The site on 5-hydroxyisourate hydrolase-like isoform X2 from Acipenseroidei poses two chemical problems. An exposed strand edge offers backbone groups that need hydrogen-bond partners once water is displaced, and the surface beside it mixes hydrophobic, small polar and charged side chains. The starting design, a 66-residue minibinder, meets the edge with a strand of its own and covers the neighbouring surface with two helices.

Target sequence: MTLETMTQVHRSPLTTHVLNTARGAPAANLALSLYRLEGPPNLQEWRPLTCGVTNSDGRCPDLVSPETFTAGMYKMRFETGDYWNKLGETSFYPYVEIAFNIIDPSQKYHIPLLLSQFSYSTYRGS

Starting binder: HNAVIYIVIPPPNDDTMERVLRELLRGLRFLIHEARREGDEDEAREVEAVYEQVRRMLEDLLRRRQ

Predicted starting complex, target first:
Amino acid sequence: MTLETMTQVHRSPLTTHVLNTARGAPAANLALSLYRLEGPPNLQEWRPLTCGVTNSDGRCPDLVSPETFTAGMYKMRFETGDYWNKLGETSFYPYVEIAFNIIDPSQKYHIPLLLSQFSYSTYRGS
Amino acid sequence: HNAVIYIVIPPPNDDTMERVLRELLRGLRFLIHEARREGDEDEAREVEAVYEQVRRMLEDLLRRRQ
């Protein structure tokens, strides 16, 4: 038993964190959607799994549950154009999609998005 | 742990690239501070590795611009 058991917040094994690097602050109120690629080999389509909005910390909790998180190809779509428009600014990118493969769904995956008006960056964390 | 960051930018000039890298460093520092405040030392170390990669990119750019 570790001290982490008091933190047994049934958290998603897949997480994101959106940061506005131009302002050095979390990107709050940014809409995003998570998809999994499904279907027979000749008719694969992106099935929507979750949609949400980043909170004041730039996070979107509960993207997936451990019980339903399986190996496969996923993508996250971030509505970054709308985000910048609400701030009265223009983004070169109307949205951002990050696609990734999950080989071992028992691991944790952290996929942050670092934004400016003309650039975005990501890396894989855990 | 060898961190890899993907930076997507329209064709930049050196001034634009320098600004993007400096903004990234500021954002990564924020993330390091936040991870440490939350007691997540594993995440802090992961972000630090990315931070160092970006710092080296900025240093290389500045050297080339001399």

All structures and binding changes here are computed, not measured. Each mutant is compared with the parent, the best design up to that point, and all mutations are in the binder.

## Mutant 1: P10A

The P10A variant gains predicted affinity and becomes the parent. The proline, in the loop after the binder's strand, rests against target F92 and Y93. Alanine keeps the F92 contact, while its backbone hydrogen-bonds to target Y93 and the backbone of F118. Proline lacks an amide hydrogen and restricts the chain, so removing it plausibly lets the strand pairing extend.

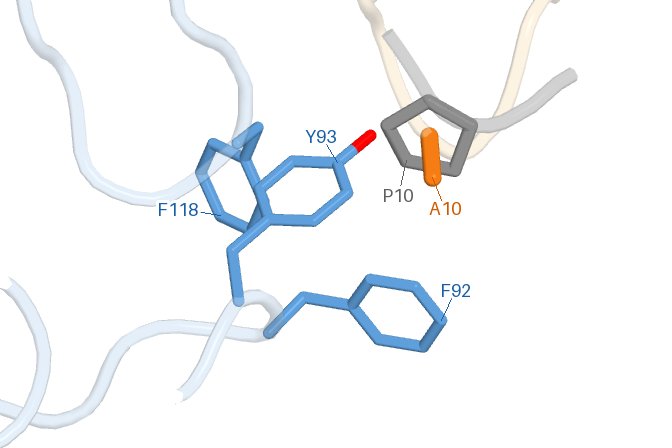
P10A beside target F92, Y93 and F118, with the old side chain gray, the new one orange and target residues blue. In every panel, a dashed line is a polar contact in that particular model; the text goes by what most predictions agree on, which may be fewer bonds.

## Mutant 2: N2H/V4T/V8N/V20T

The binder is modified through N2H/V4T/V8N/V20T, and its computed affinity rises. Binder N8 keeps valine's backbone pairing and packing with target Y120 but loses contact with Y93 and S119. Binder positions 2 and 4 give up backbone bonds to target S126 and R124, and position 20 loosens against S119. These losses do not explain the gain. All four mutations carry forward.

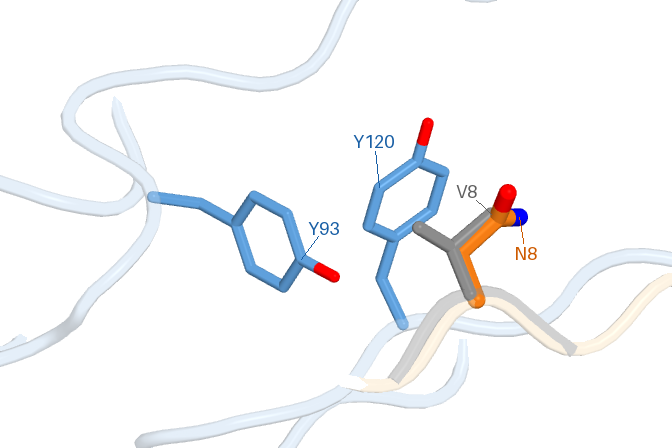
V8N with target Y93 and Y120.

## Mutant 3: I7E/N8Q/F30N/E43Q

The model suggests that I7E/N8Q/F30N/E43Q leaves affinity far lower than before. It yields no reliable bound structure, so the new contacts are unknown. Putting a charge in the binder's strand could be costly, as could removing the ring that covers target L19 and P26. The parent stays.

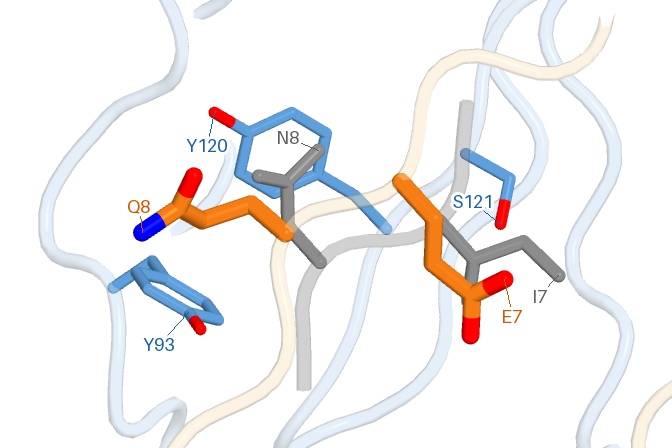
N8Q and I7E near target Y93, Y120 and S121.

## Mutant 4: Y6K/L24M/L31I/E46L

In the prediction, Y6K/L24M/L31I/E46L seems to hurt binding badly, and the set is dropped. Binder position 24 moves from target L114 to S119, and position 31 reaches beyond target L19 to T21 and G24. Binder L46 trades hydrogen bonds with target S126 for packing against Y123. Together these changes suggest that the first helix settles differently, though no single mutation can be blamed.

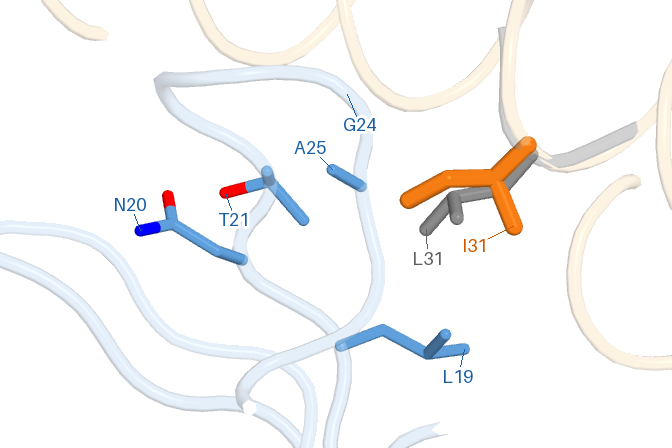
L31I among target L19, N20, T21, G24 and A25, with the old binder laid onto the new pose.

## Mutant 5: E38L/E46T

E38L/E46T pushes modelled binding upward, and both mutations are kept. Binder T46 retains a hydrogen bond to target S126 and adds packing against G125, while binder E43 picks up the S126 backbone. A short polar side chain may fit the target's tail well. Binder position 38 makes no lasting contact before or after, but an indirect contribution remains possible.

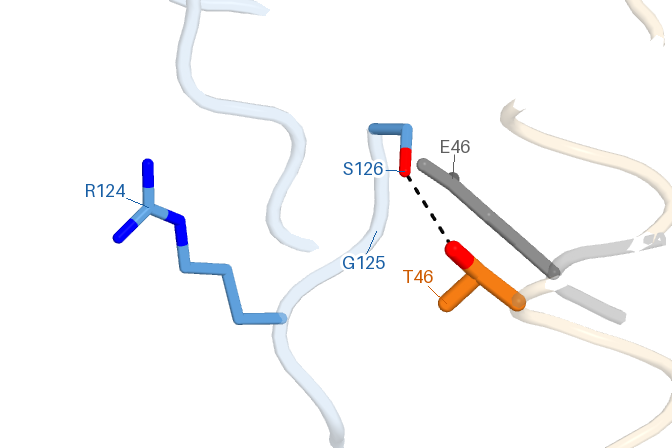
E46T beside target R124, G125 and S126.

## Mutant 6: N8L/R19T/F30N/V47M

When you put N8L/R19T/F30N/V47M into the binder, predicted affinity falls steeply, so the parent stands. Binder L8 and M47 preserve the contacts with target Y120 and Y123, respectively, and position 19 loses only a glancing contact with target Q117. The clearest loss is at binder position 30, where asparagine leaves target L19 and P26 without their aromatic partner.

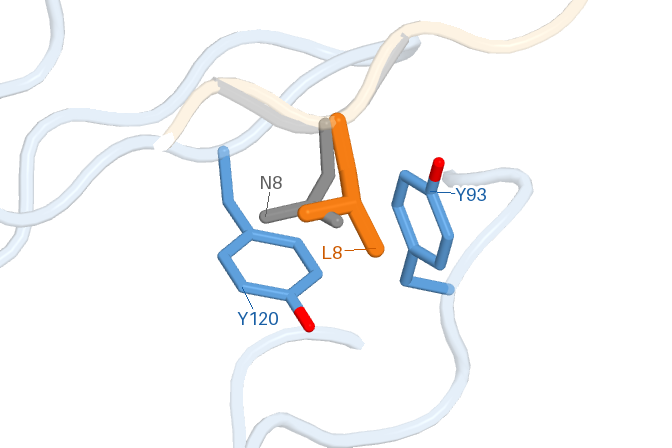
N8L with target Y93 and Y120.

## Mutant 7: M17Q

The M17Q variant keeps about the same predicted affinity and is not adopted. Neither side chain at this first-helix position holds a contact with the target, which probably explains the indifference.

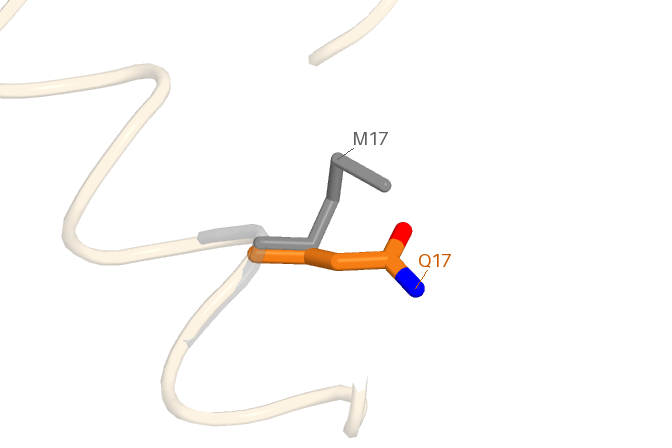
M17Q, with no target residue close enough to draw.

## Mutant 8: A10I

With A10I as the binder's only modification, computed affinity falls. Isoleucine keeps the backbone bond to target F118 and the contact with F92, and even adds Y93, so lost contacts are not the explanation. A β-branched side chain may strain this loop. Alanine stays.

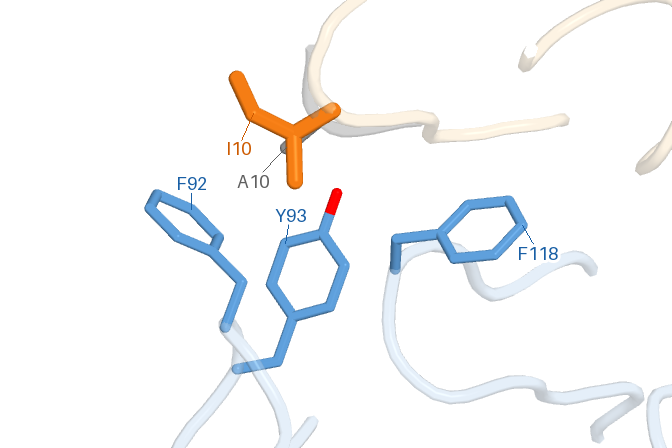
A10I against target F92, Y93 and F118.

## Mutant 9: I9F/L28R

The model puts affinity far lower after I9F/L28R, and the pair is discarded. At binder strand position 9, phenylalanine only grazes the target, as isoleucine does. Arginine at helix position 28 loses leucine's packing against target Y123, and binder T46 shifts from target G125 and S126 to Y123. Either the added bulk or the charge could disturb the binder's own packing.

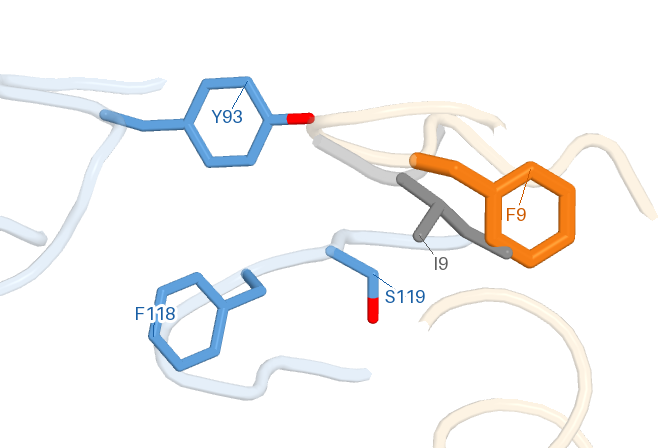
I9F near target Y93, F118 and S119.

## Mutant 10: I7L/N8I/E34K/D42Y

I7L/N8I/E34K/D42Y seems to hurt modelled binding severely and is not kept. Binder L7, I8 and Y42 add packing against target S121, Y93 and S126, respectively. Binder K34 exchanges a salt bridge with target R59 for one with D57, but remains near the positive R59. That repulsion, along with lost packing on target Y123 and P26, may outweigh the additions.

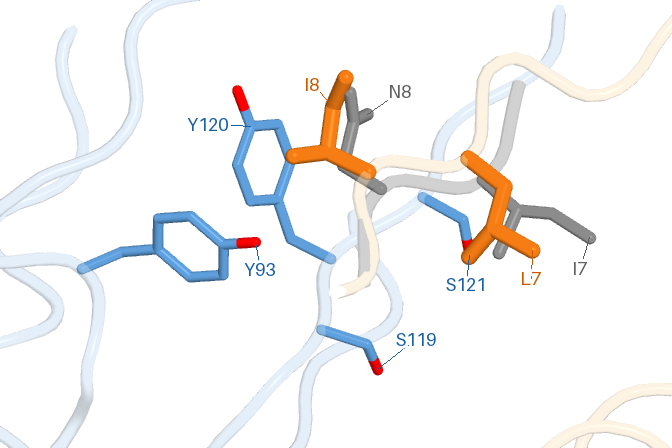
N8I and I7L with target Y93, S119, Y120 and S121.

## Mutant 11: N8I/L24M/L31V/E43T

N8I/L24M/L31V/E43T pushes predicted binding sharply downward, and the model cannot place the binder with confidence. In the parent, which is retained, leucines 24 and 31 meet target L114 and L19, and binder E43 bonds to the target's tail. Reshaping several supports at once may unseat the helices.

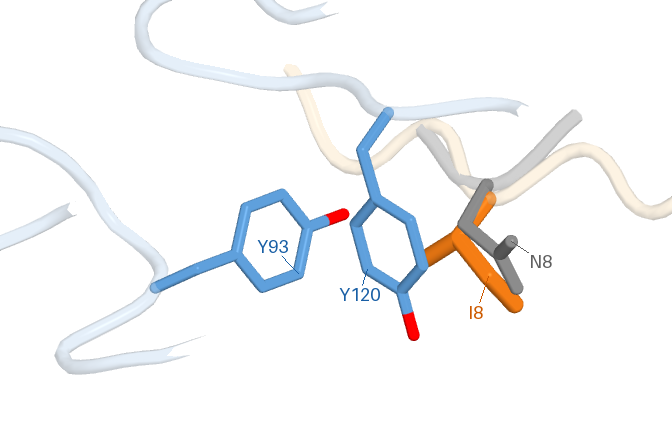
N8I near target Y93 and Y120.

## Mutant 12: E23D/F30N/L31R/T46R

When E23D/F30N/L31R/T46R goes into the binder, expected affinity falls a long way, and the parent is unchanged. No trustworthy pose emerges. Binder F30 and L31 both cover target L19 in the parent, and a polar and a charged replacement are probably poor partners for that hydrophobic patch, though the other two mutations may contribute.

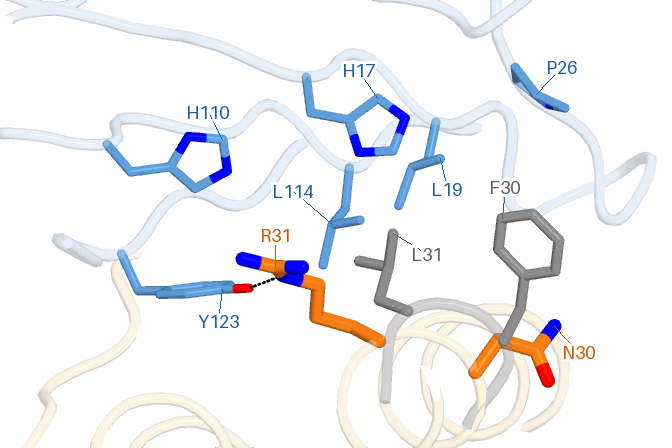
L31R and F30N with target H17, L19, P26, H110, L114 and Y123.

## Mutant 13: E23Q

The E23Q variant roughly keeps its modelled affinity and does not replace the parent. Glutamine in the first helix holds the contact with target T21 and adds A22. Elsewhere, a hydrogen bond to target Y93 appears and one to T21 disappears. The charge at this position looks dispensable.

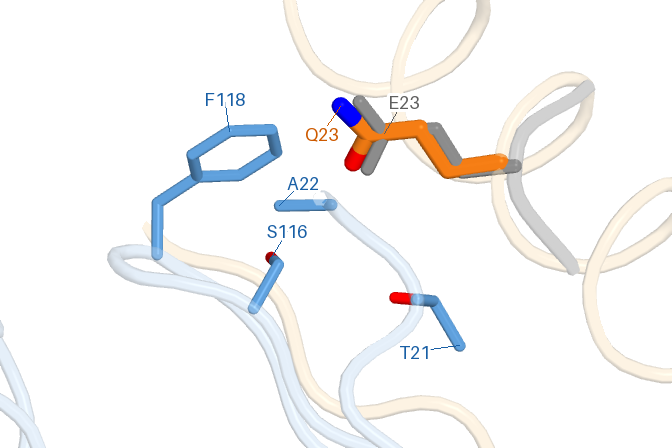
E23Q beside target T21, A22, S116 and F118.

## Mutant 14: L28F/E34D/D40Q/T46E

Modified through L28F/E34D/D40Q/T46E, the binder falls in predicted affinity, and the set is dropped. Binder F28 reaches target L114 as well as Y123, but binder I5 and V47 lose Y123. The shorter D34 misses the salt bridge to target R59, and binder E46 gives up packing on target G125. The larger ring apparently does not make up for these losses.

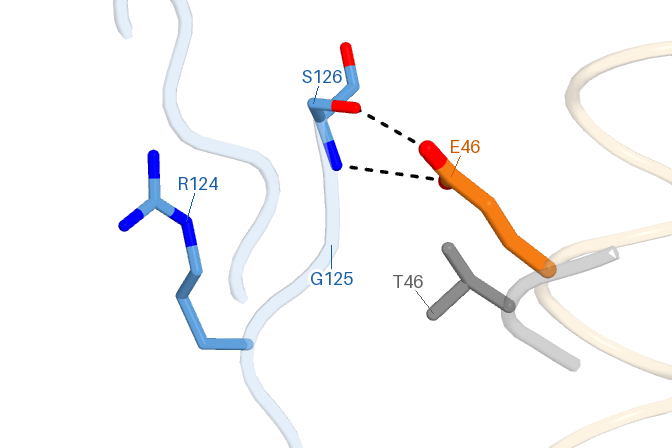
T46E beside target R124, G125 and S126.

## Mutant 15: A10F/R19N/L28F/E34P

The model suggests that A10F/R19N/L28F/E34P leaves affinity lower, so the parent stays. Binder F10 makes the same contacts as alanine, and F28 again adds target L114. Proline at 34 removes the salt bridge to target R59 and may distort the first helix, which would fit binder F30 losing target L19 and P26.

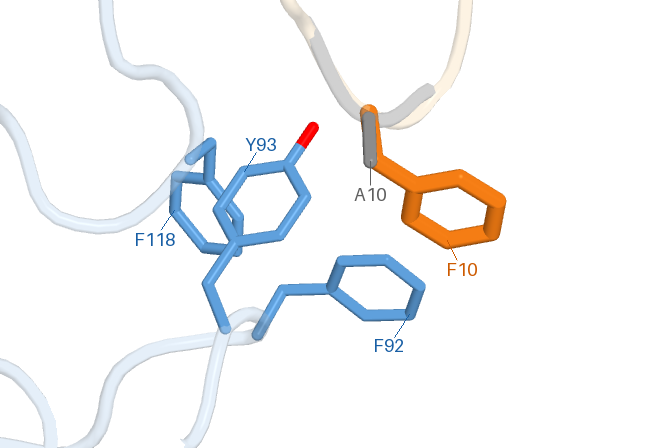
A10F with target F92, Y93 and F118.

## Mutant 16: N8G/A10W/F30L/E43S

N8G/A10W/F30L/E43S seems to do great harm to predicted binding and is set aside. Backbone pairing survives at binder positions 8 and 10, but glycine loses the packing on target Y120 and generally destabilizes strands. Binder L30 meets target G24 instead of L19 and P26, and binder S43 lets go of the target's tail. Any of these could contribute.

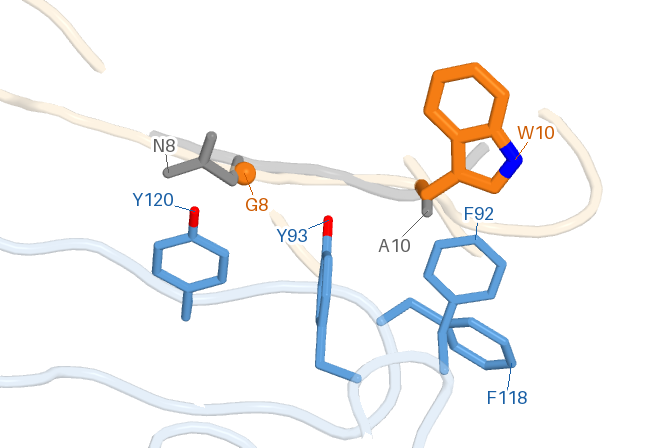
N8G and A10W with target F92, Y93, F118 and Y120.

## Mutant 17: D15E/E23Q/F30Y/A44L

D15E/E23Q/F30Y/A44L pushes computed binding upward and gives the new parent. Binder Y30 keeps a ring over target L19 and P26, binder Q23 adds target A22, and binder H2 and T4 pair with the backbone of target S126 and R124. Since E23Q alone changes little, the gain probably involves the other mutations. Binder E15 and L44 make no steady contact, so any effect from them is likely indirect.

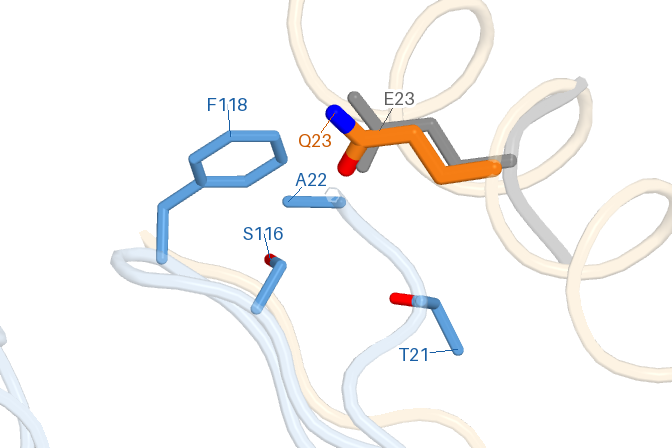
E23Q with target T21, A22, S116 and F118.

## Mutant 18: Y30N/V47K

When you put Y30N/V47K into the binder, predicted affinity falls sharply, and neither mutation is kept. Binder N30 loses target L19 and P26, while binder K47 only brushes target Y123, where valine packs. Backbone pairing with the target's tail also goes. Each helix loses a hydrophobic contact, a likely cause, but their shares cannot be separated.

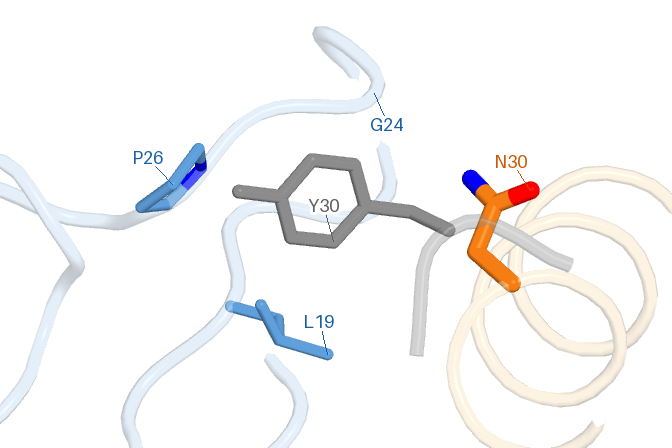
Y30N near target L19, G24 and P26.

## Mutant 19: I5V/Y6I/I7V/E34K

The I5V/Y6I/I7V/E34K variant loses a great deal of predicted affinity and is rejected. In the binder's strand, V5 no longer reaches target S121, and I6 keeps its backbone bond to target T122 but loses the packing. Binder K34 again pairs with target D57 while sitting near R59. Thinner packing and charge repulsion are both plausible causes.

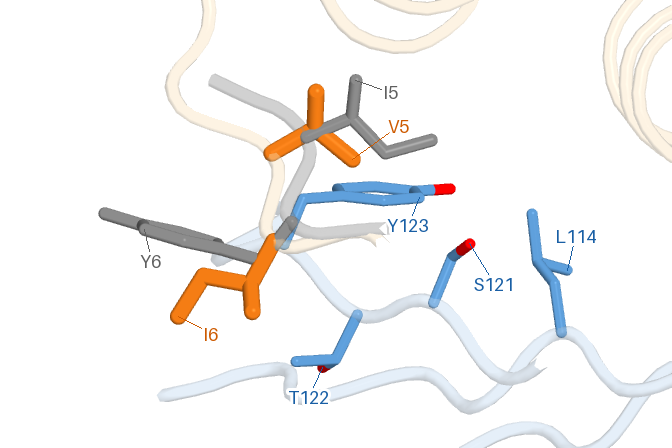
Y6I and I5V with target L114, S121, T122 and Y123.

## The resulting design

The best design is mutant 17, which carries N2H/V4T/V8N/P10A/D15E/V20T/E23Q/F30Y/E38L/A44L/E46T. Its interface is modelled with confidence, and it is predicted to bind far better than the start.

Final binder: HHATIYINIAPPNDETMERTLRQLLRGLRYLIHEARRLGDEDELRTVEAVYEQVRRMLEDLLRRRQ

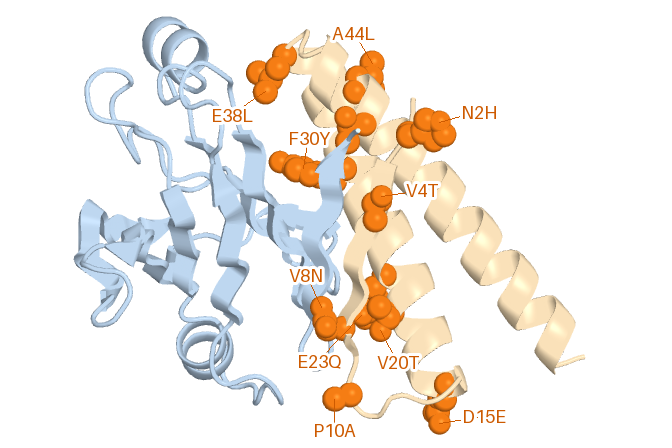
The final complex, with the target pale blue, the binder pale orange and side chains that differ from the start as orange spheres.

## What the predictions favor

The predictions favor a binder whose positions 2, 4, 6, 8 and 10 pair with the backbone of target S126, R124, T122, Y120 and F118. Position 10 has the cleanest evidence, with alanine outperforming both proline and isoleucine. Binder I5, Y6 and N8 add side-chain packing, and every mutant replacing N8 fares much worse, although always alongside other mutations.

The helix preferences rest mostly on grouped mutations and are less certain. They point to an aromatic residue at binder position 30 over target L19 and P26, leucines at 24 and 31 against target L114 and L19, and a glutamate at 34 long enough to reach target R59. Position 23 accepts glutamate or glutamine. On the second helix, compact, uncharged T46, V47 and V50 join E43 around target Y123.

The models disfavor proline or bulk at binder position 10, asparagine at 30, positive charge at 28, 31, 34 or 47, and extra contacts gained at the expense of these existing ones.